# A minibinder against 1,4-dihydroxy-2-naphthoyl-CoA hydrolase

A helical phenylalanine beside an open strand edge marks this site on 1,4-dihydroxy-2-naphthoyl-CoA hydrolase from Oscillatoriales. All structures and binding effects here are computed, not measured, and may be mistaken.

Target: MTDLGYIYKRTIRFQDTDAAGVVYFANILAICHEAYEASLNQAGINLKSFFVNPDFAIPIVHASVDFRFPLFCGDQILIELNSEIINENSFKIQYEIGLDNSNQLIAEAITKHICINPKTRQRQPLPSAIIHWLEKA

Starting binder: HGYEVVVPRIPGATIDARIVGDELFVYARIRDPRAFQPVLDFLESLRARWEFRSAEFDVIDGEIIYRARLTLREPQ

Computed backbone of the complex, before any changes:
């Protein structure tokens, strides 16, 4: 597991919460995806060409979330990303979600990604830029 | 009093819910994309009495396999 050296800071917005005033599981994964995008962008990967690429696609094939404490509108959170290359075609990102002011672990999430050819949909090797991003701290 | 979970019949999906002690385990297999929102609506309805502790999904052969573990909410 490689620490990507990236911490995503975010304030929970009203639109992130449900009728009970808490963040529900689908929104926490969307917030984690924001952190994933921000990490790619900070590493110099152009997000537009990354997500709309004729030569490769890297879809999520698994996601999980474990909740320890609820999040409410106005909470300031930090998301730390750690990565692991699973094999030549796939990787996972682990997200540790905590409150900015306390180091309290609020939730953890995992996403697993595979690289495929968009036309054949068969697995293929990760692009070198992605391997470089995954191997840097 | 006891508690219960009413599992709806949703065309294009299979839902199983099982209570073990104070935990609720939900499994859903979504075969038809049109079933996705009704399954989500059911899952959200559980929040009235249950608190989500973990959730995961897998995309397998165009189908979504969803699993969740919930605990019964404590009275306030």
């Amino acid at each position: 597991m490689t620490d990507l050296g990236y911490i995503y800071k975010r304030t929970i917005r009203f639109q992130d919460t449900d009728a009970a005033g808490v963040v529900y599981f689908a929104n926490i994964l969307a917030i984690c995806h924001e952190a994933y995008e921000a990490s790619l962008n900070q590493a110099g990967i152009n997000l537009k060409s990354f997500f709309v690429n004729p030569d490769f696609a890297i879809p999520i094939v698994h996601a999980s979330v474990d909740f320890r404490f609820p999040l409410f509108c106005g909470d300031q959170i930090l998301i730390e990303l750690n990565s692991e290359i699973i094999n030549e075609n796939s990787f996972k990102i682990q997200y540790e979600i905590g409150l900015d002011n306390s180091n309290q672990l609020i939730a953890e999430a995992i996403t697993k990604h595979i690289c495929i050819n968009p036309k054949t949909r068969q697995r293929q090797p990760l692009p070198s830029a992605i391997i470089h991003w995954l191997e840097k701290a | 009093h006891g508690y219960e979970v009413v599992v709806p019949r949703i065309p294009g999906a299979t839902i199983d819910a099982r209570i073990v002690g104070d935990e609720l385990f939900v499994y859903a297999r979504i075969r038809d994309p049109r079933a996705f929102q009704p399954v989500l609506d059911f899952l959200e309805s559980l929040r009235a009495r249950w608190e989500f502790r973990s959730a995961e999904f897998d995309v397998i052969d165009g189908e979504i396999i969803y699993r969740a573990r919930l605990t019964l909410r404590e009275p306030q």

The binder's third strand pairs with the target strand from Val61 to Phe67, while its first helix meets target Asp18 and Tyr24. Substitutions are always in the binder. Each design is compared with its parent, the best so far, and only improvements are carried forward.

## Phenylalanine 57 to leucine

Phe57, in the pairing strand, rests against target Ala63 and shares a backbone hydrogen bond with it. With leucine, predicted engagement is comparable to the parent's. The bond survives without the packing, so the ring seems dispensable.

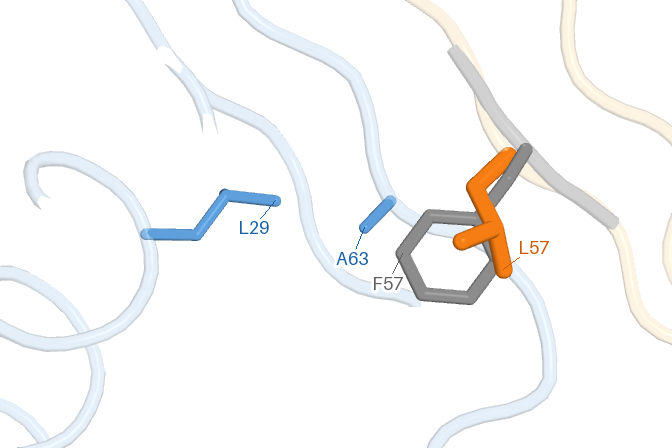
Phenylalanine 57 (gray) to leucine (orange), with target Leu29 and Ala63 (blue). Throughout, dashed lines are the polar contacts of just the one model drawn; the discussion ignores those that don't recur across predictions.

## Phenylalanine 52 to methionine, alanine 55 to serine

Both strand residues touch target Phe25, and Ala55 also pairs with target Val65. Against the parent, this design is predicted to lose heavily on binding. No reliable pose emerges. A hydroxyl may be costly to bury against Phe25, though neither substitution is isolated.

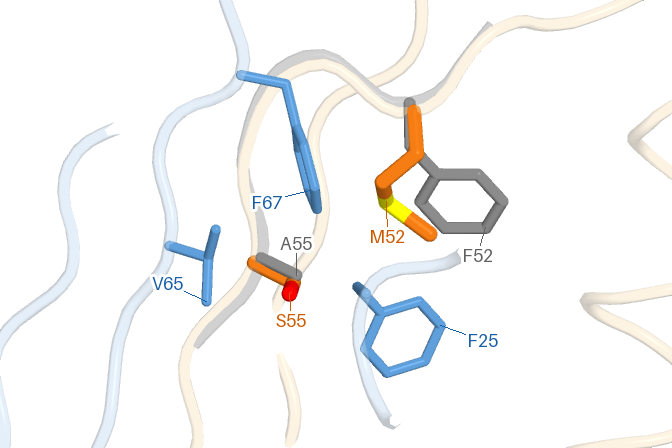
Alanine 55 to serine and phenylalanine 52 to methionine, overlaid on the parent's pose, with target Phe25, Val65 and Phe67.

## Phenylalanine 52 to alanine

Alanine removes a ring that lies against target Phe25. Predicted binding is on par with the parent's. Ala52 touches target Phe67 instead, which may compensate.

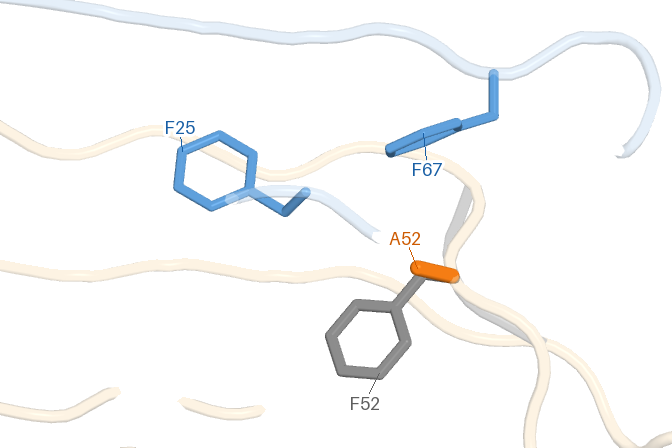
Phenylalanine 52 to alanine, with target Phe25 and Phe67.

## Glutamate 56 to serine, phenylalanine 57 to isoleucine

Glu56 lies across target His62 and Ser64, and Phe57 meets target Ala63. The pair improves predicted binding and is kept. Ser56 retains only Ser64, Ile57 keeps the backbone bond, and binder Arg73 gains a salt bridge to target Asp18. Isoleucine's preference for strands may help, but the credit cannot be divided.

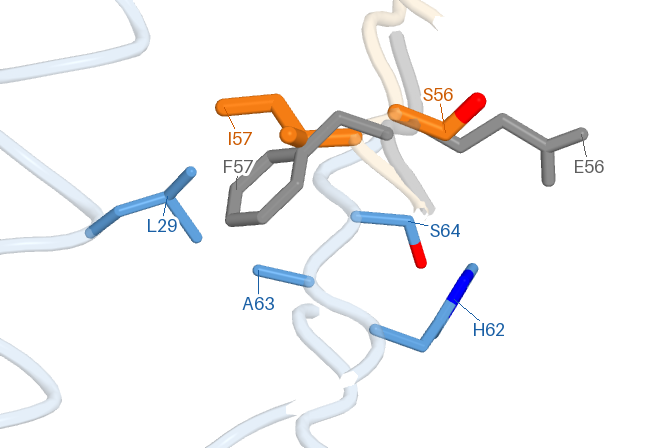
Glutamate 56 to serine and phenylalanine 57 to isoleucine, with target His62, Ala63 and Ser64.

## Isoleucine 57 to leucine, arginine 73 to phenylalanine

Ile57 pairs with target Ala63, while Arg73 reaches from a loop to target Asp18. The variant shows reduced binding in the model. Leu57 still pairs, but Phe73 finds no stable partner. Binder Phe52 leaves target Phe25, and binder Glu44 nears Asp18. Trading charge attraction for repulsion plausibly contributes.

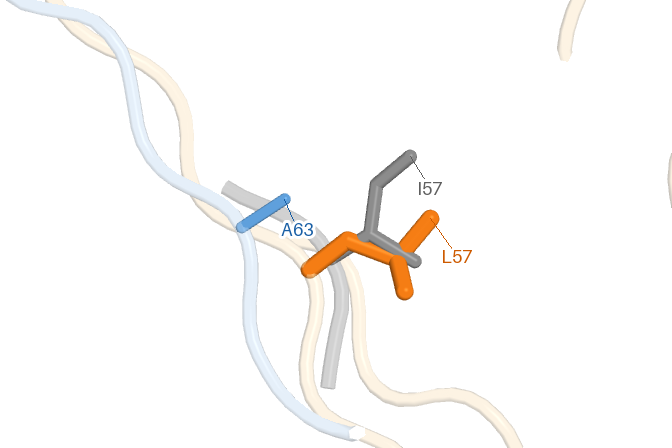
Isoleucine 57 to leucine, with target Ala63.

## Isoleucine 57 to leucine, valine 59 to asparagine

Ile57 pairs with target Ala63, and Val59 both pairs with and touches target Val61. Predicted engagement is reduced relative to the parent. These contacts all persist and do not explain the loss. Removing two β-branched residues may loosen the strand.

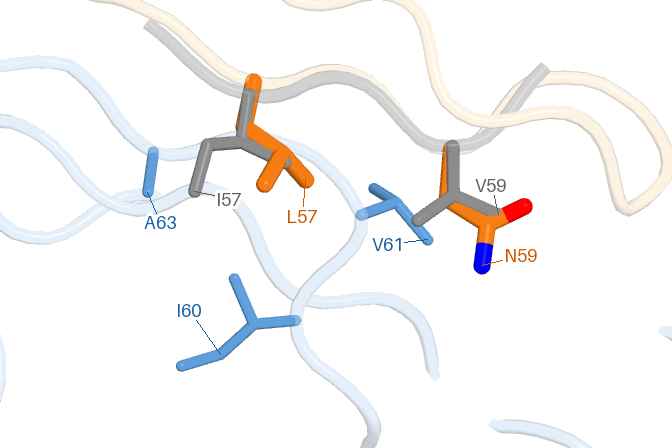
Isoleucine 57 to leucine and valine 59 to asparagine, with target Ile60, Val61 and Ala63.

## Phenylalanine 52 to valine, arginine 53 to leucine

Phe52 leans on target Tyr24 and Phe25, and Arg53 pairs with target Phe67. This design is predicted to bind less well than the parent. Leu53 keeps the pairing, but Val52 only grazes Phe25 and Phe67. Since alanine is tolerated at 52 in the starting binder, losing the ring may not be the whole cause.

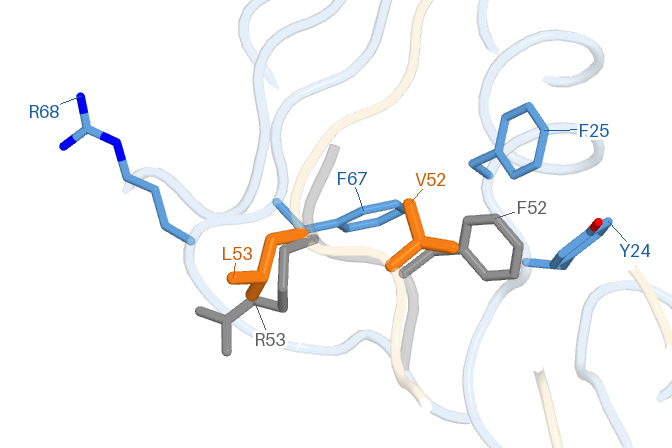
Phenylalanine 52 to valine and arginine 53 to leucine, with target Tyr24, Phe25 and Phe67.

## Tyrosine 66 to isoleucine

Tyr66, on the fourth strand, has no lasting target contact in this parent. Predicted binding after substitution is better, and isoleucine is kept. Ile66 also lacks a steady contact, but binder Arg47 gains a hydrogen bond to the backbone of target Val22. The benefit may be indirect, through the binder's own packing.

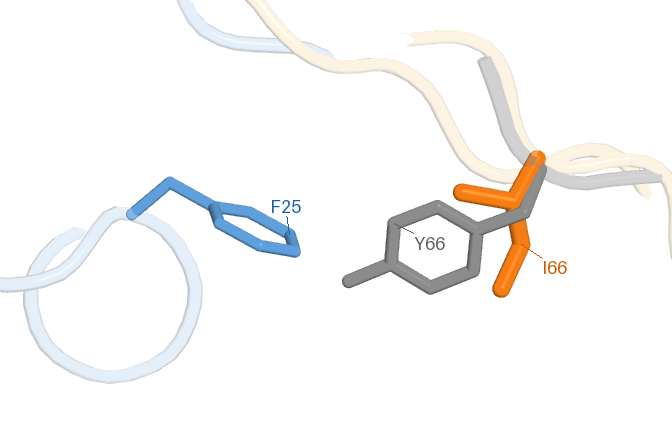
Tyrosine 66 to isoleucine, with target Phe25.

## Glutamate 44 to valine

Glu44, in the first helix, just brushes target Tyr24. Valine weakens predicted binding. It packs against Tyr24, so the contacts do not account for the loss. Its β-branched side chain may sit poorly in a helix.

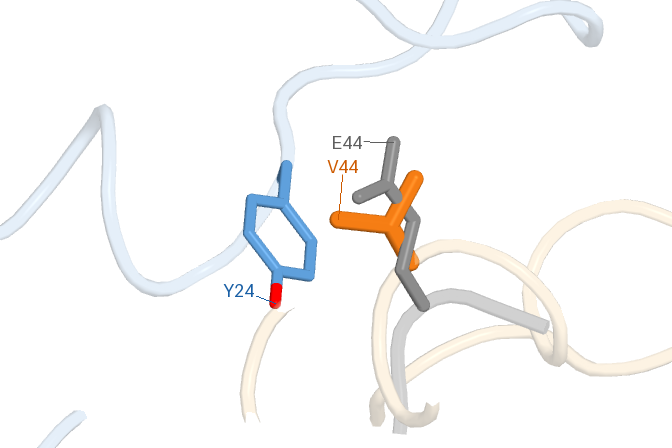
Glutamate 44 to valine, with target Tyr24.

## Alanine 55 to glutamate

Ala55 touches target Phe25 and pairs with target Val65. The variant shows greatly reduced predicted binding. It has no dependable pose, probably because a long, charged side chain cannot be buried against the aromatic ring.

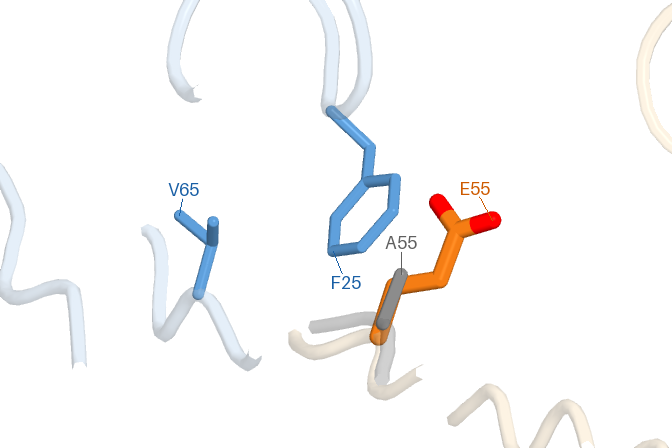
Alanine 55 to glutamate, with target Phe25 and Val65.

## Aspartate 58 to asparagine, arginine 73 to tyrosine

Asp58 packs against and hydrogen-bonds to target His62, while Arg73 skims target Asp18, Ala20 and Val22. Computed engagement falls below the parent's. Asn58 keeps only the hydrogen bond and Tyr73 has no steady contact, although binder Leu40 gains a backbone hydrogen bond to target Tyr24. Either lost charge could matter.

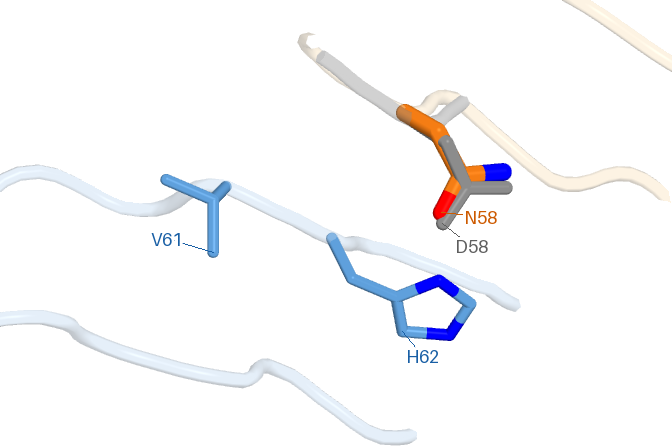
Aspartate 58 to asparagine, with target Val61 and His62.

## Arginine 47 to glycine, alanine 55 to valine

From the helix, Arg47 forms a salt bridge with target Asp18 and also contacts target Val22 and Tyr24. Ala55 faces target Phe25. Against the parent, the pair is expected to win on binding, and both are kept. Gly47 scarcely reaches the target, while Val55 preserves alanine's contacts. Binder Arg73 settles on target Ala20, and binder Ser56 leaves target Ser64. Valine may fill the space beside Phe25 better, though its effect is not separated from glycine's.

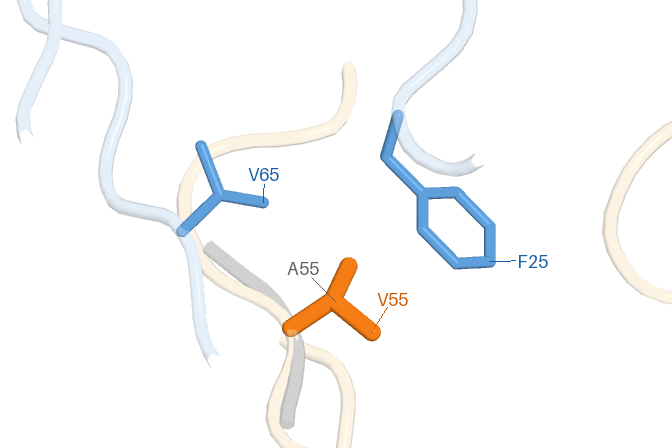
Alanine 55 to valine, with target Phe25 and Val65.

## Leucine 40 to arginine, leucine 43 to valine

In the helix, Leu40 makes a backbone hydrogen bond to target Tyr24, and Leu43 touches target Phe25. Predicted binding is far worse than the parent's. Val43 still meets Phe25, but Arg40 moves to target Ala26, and binder Glu44 and Phe52 each lose an interaction with Tyr24. The changes suggest a shifted helix, caused by either substitution or both.

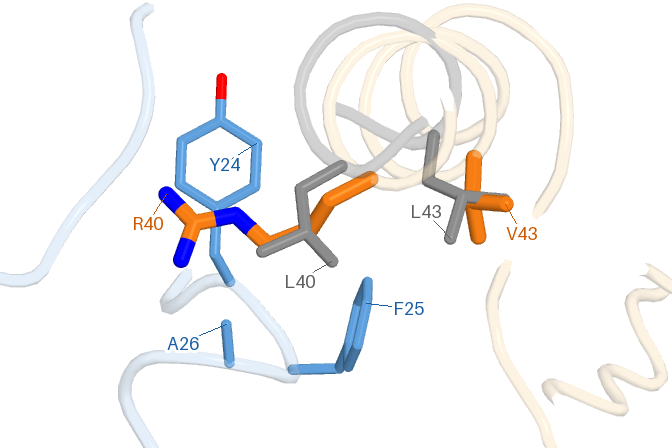
Leucine 40 to arginine and leucine 43 to valine, with target Tyr24, Phe25 and Ala26.

## Glutamate 44 to arginine, isoleucine 57 to leucine

Glu44 now holds target Tyr24 by packing and a backbone hydrogen bond, and Ile57 pairs with target Ala63. The substitutions have no appreciable effect on predicted binding. These contacts all remain, suggesting that the charge at 44 matters little.

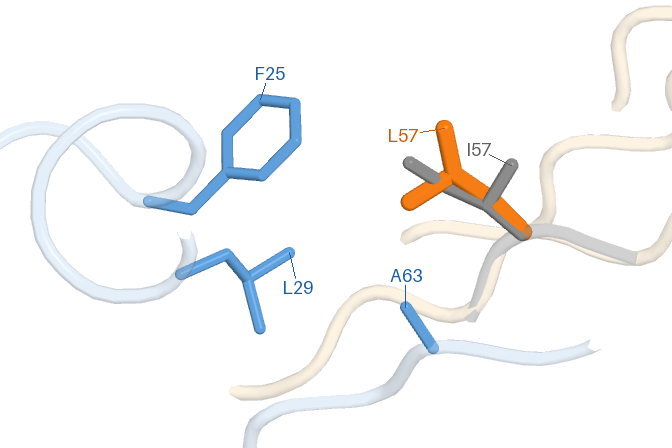
Isoleucine 57 to leucine, with target Phe25, Leu29 and Ala63.

## Glutamate 51 to valine

Glu51, early in the pairing strand, lightly touches target Pro70. The variant shows essentially unchanged binding in the model. Val51 makes no steady contact, and binder Arg73 leaves target Ala20. Position 51 appears peripheral.

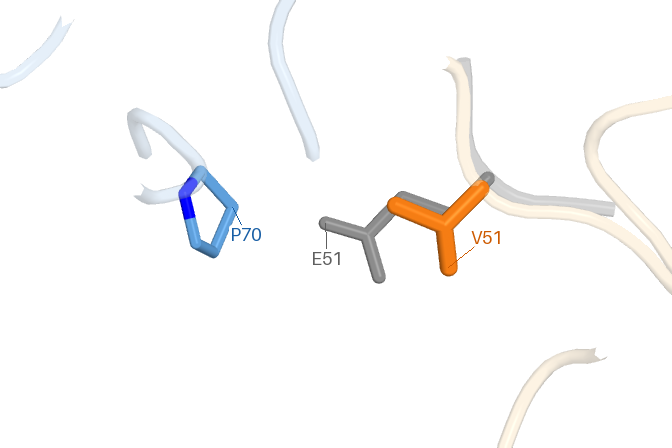
Glutamate 51 to valine, with target Pro70.

## Glycine 47 to isoleucine, serine 56 to methionine

Gly47 grazes target Asp18 and Ala20, and Ser56 skims target His62 through Ser64. Predicted engagement is comparable to the parent's. Ile47 packs against target Asp18, Ala19 and Tyr24, and Met56 against His62 and Ser64. Covering these largely polar patches with nonpolar groups apparently earns little.

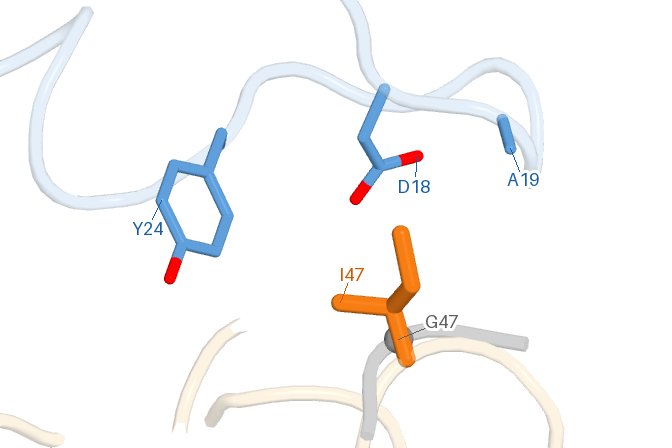
Glycine 47 to isoleucine, with target Asp18, Ala19 and Tyr24.

## Glutamate 44 to alanine, isoleucine 57 to leucine

Glu44 meets target Tyr24, and Ile57 pairs with target Ala63. This design is expected to tie with the parent on binding. Both sets of contacts persist, so a small, helix-favoring side chain seems sufficient at 44.

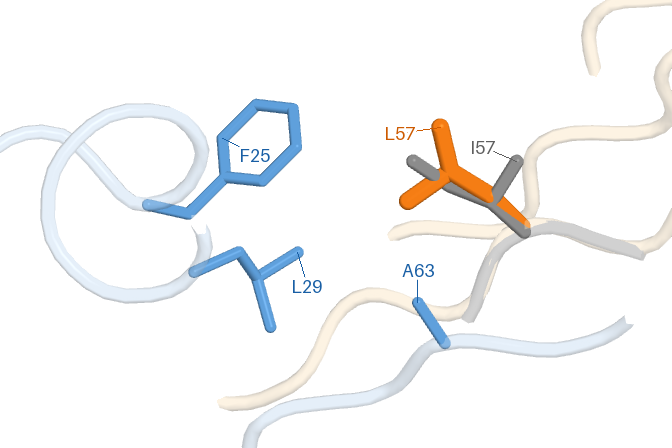
Isoleucine 57 to leucine, with target Phe25, Leu29 and Ala63.

## What the target asks of a binder

The best design combines Gly47, Val55, Ser56, Ile57 and Ile66. It is predicted to bind far better than the start, with a confidently modelled interface.

Final binder: HGYEVVVPRIPGATIDARIVGDELFVYARIRDPRAFQPVLDFLESLGARWEFRSVSIDVIDGEIIIRARLTLREPQ

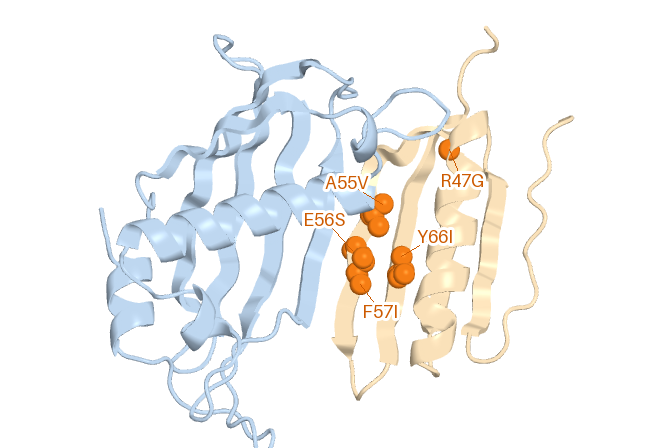
The final complex, with the target pale blue, the binder pale orange and side chains that differ from the start as orange spheres.

The predictions favor a strand whose positions 53, 55, 57 and 59 pair with the backbone of target Phe67, Val65, Ala63 and Val61. Position 55 calls for a compact nonpolar side chain against target Phe25. Ile57 and Val59 suit the strand, although leucine can serve at 57, and Asp58 supplies a polar partner for target His62.

Around target Tyr24 and Phe25, the predictions favor keeping binder Leu40 and Leu43, with a helix-compatible residue at 44 rather than valine. Binder Phe52 and Arg73 complete the contact surface, while extra bulk at 47 and 56 brings no evident gain. The largest predicted losses come from designs that put a polar or charged group at 55 or replace both of those leucines together.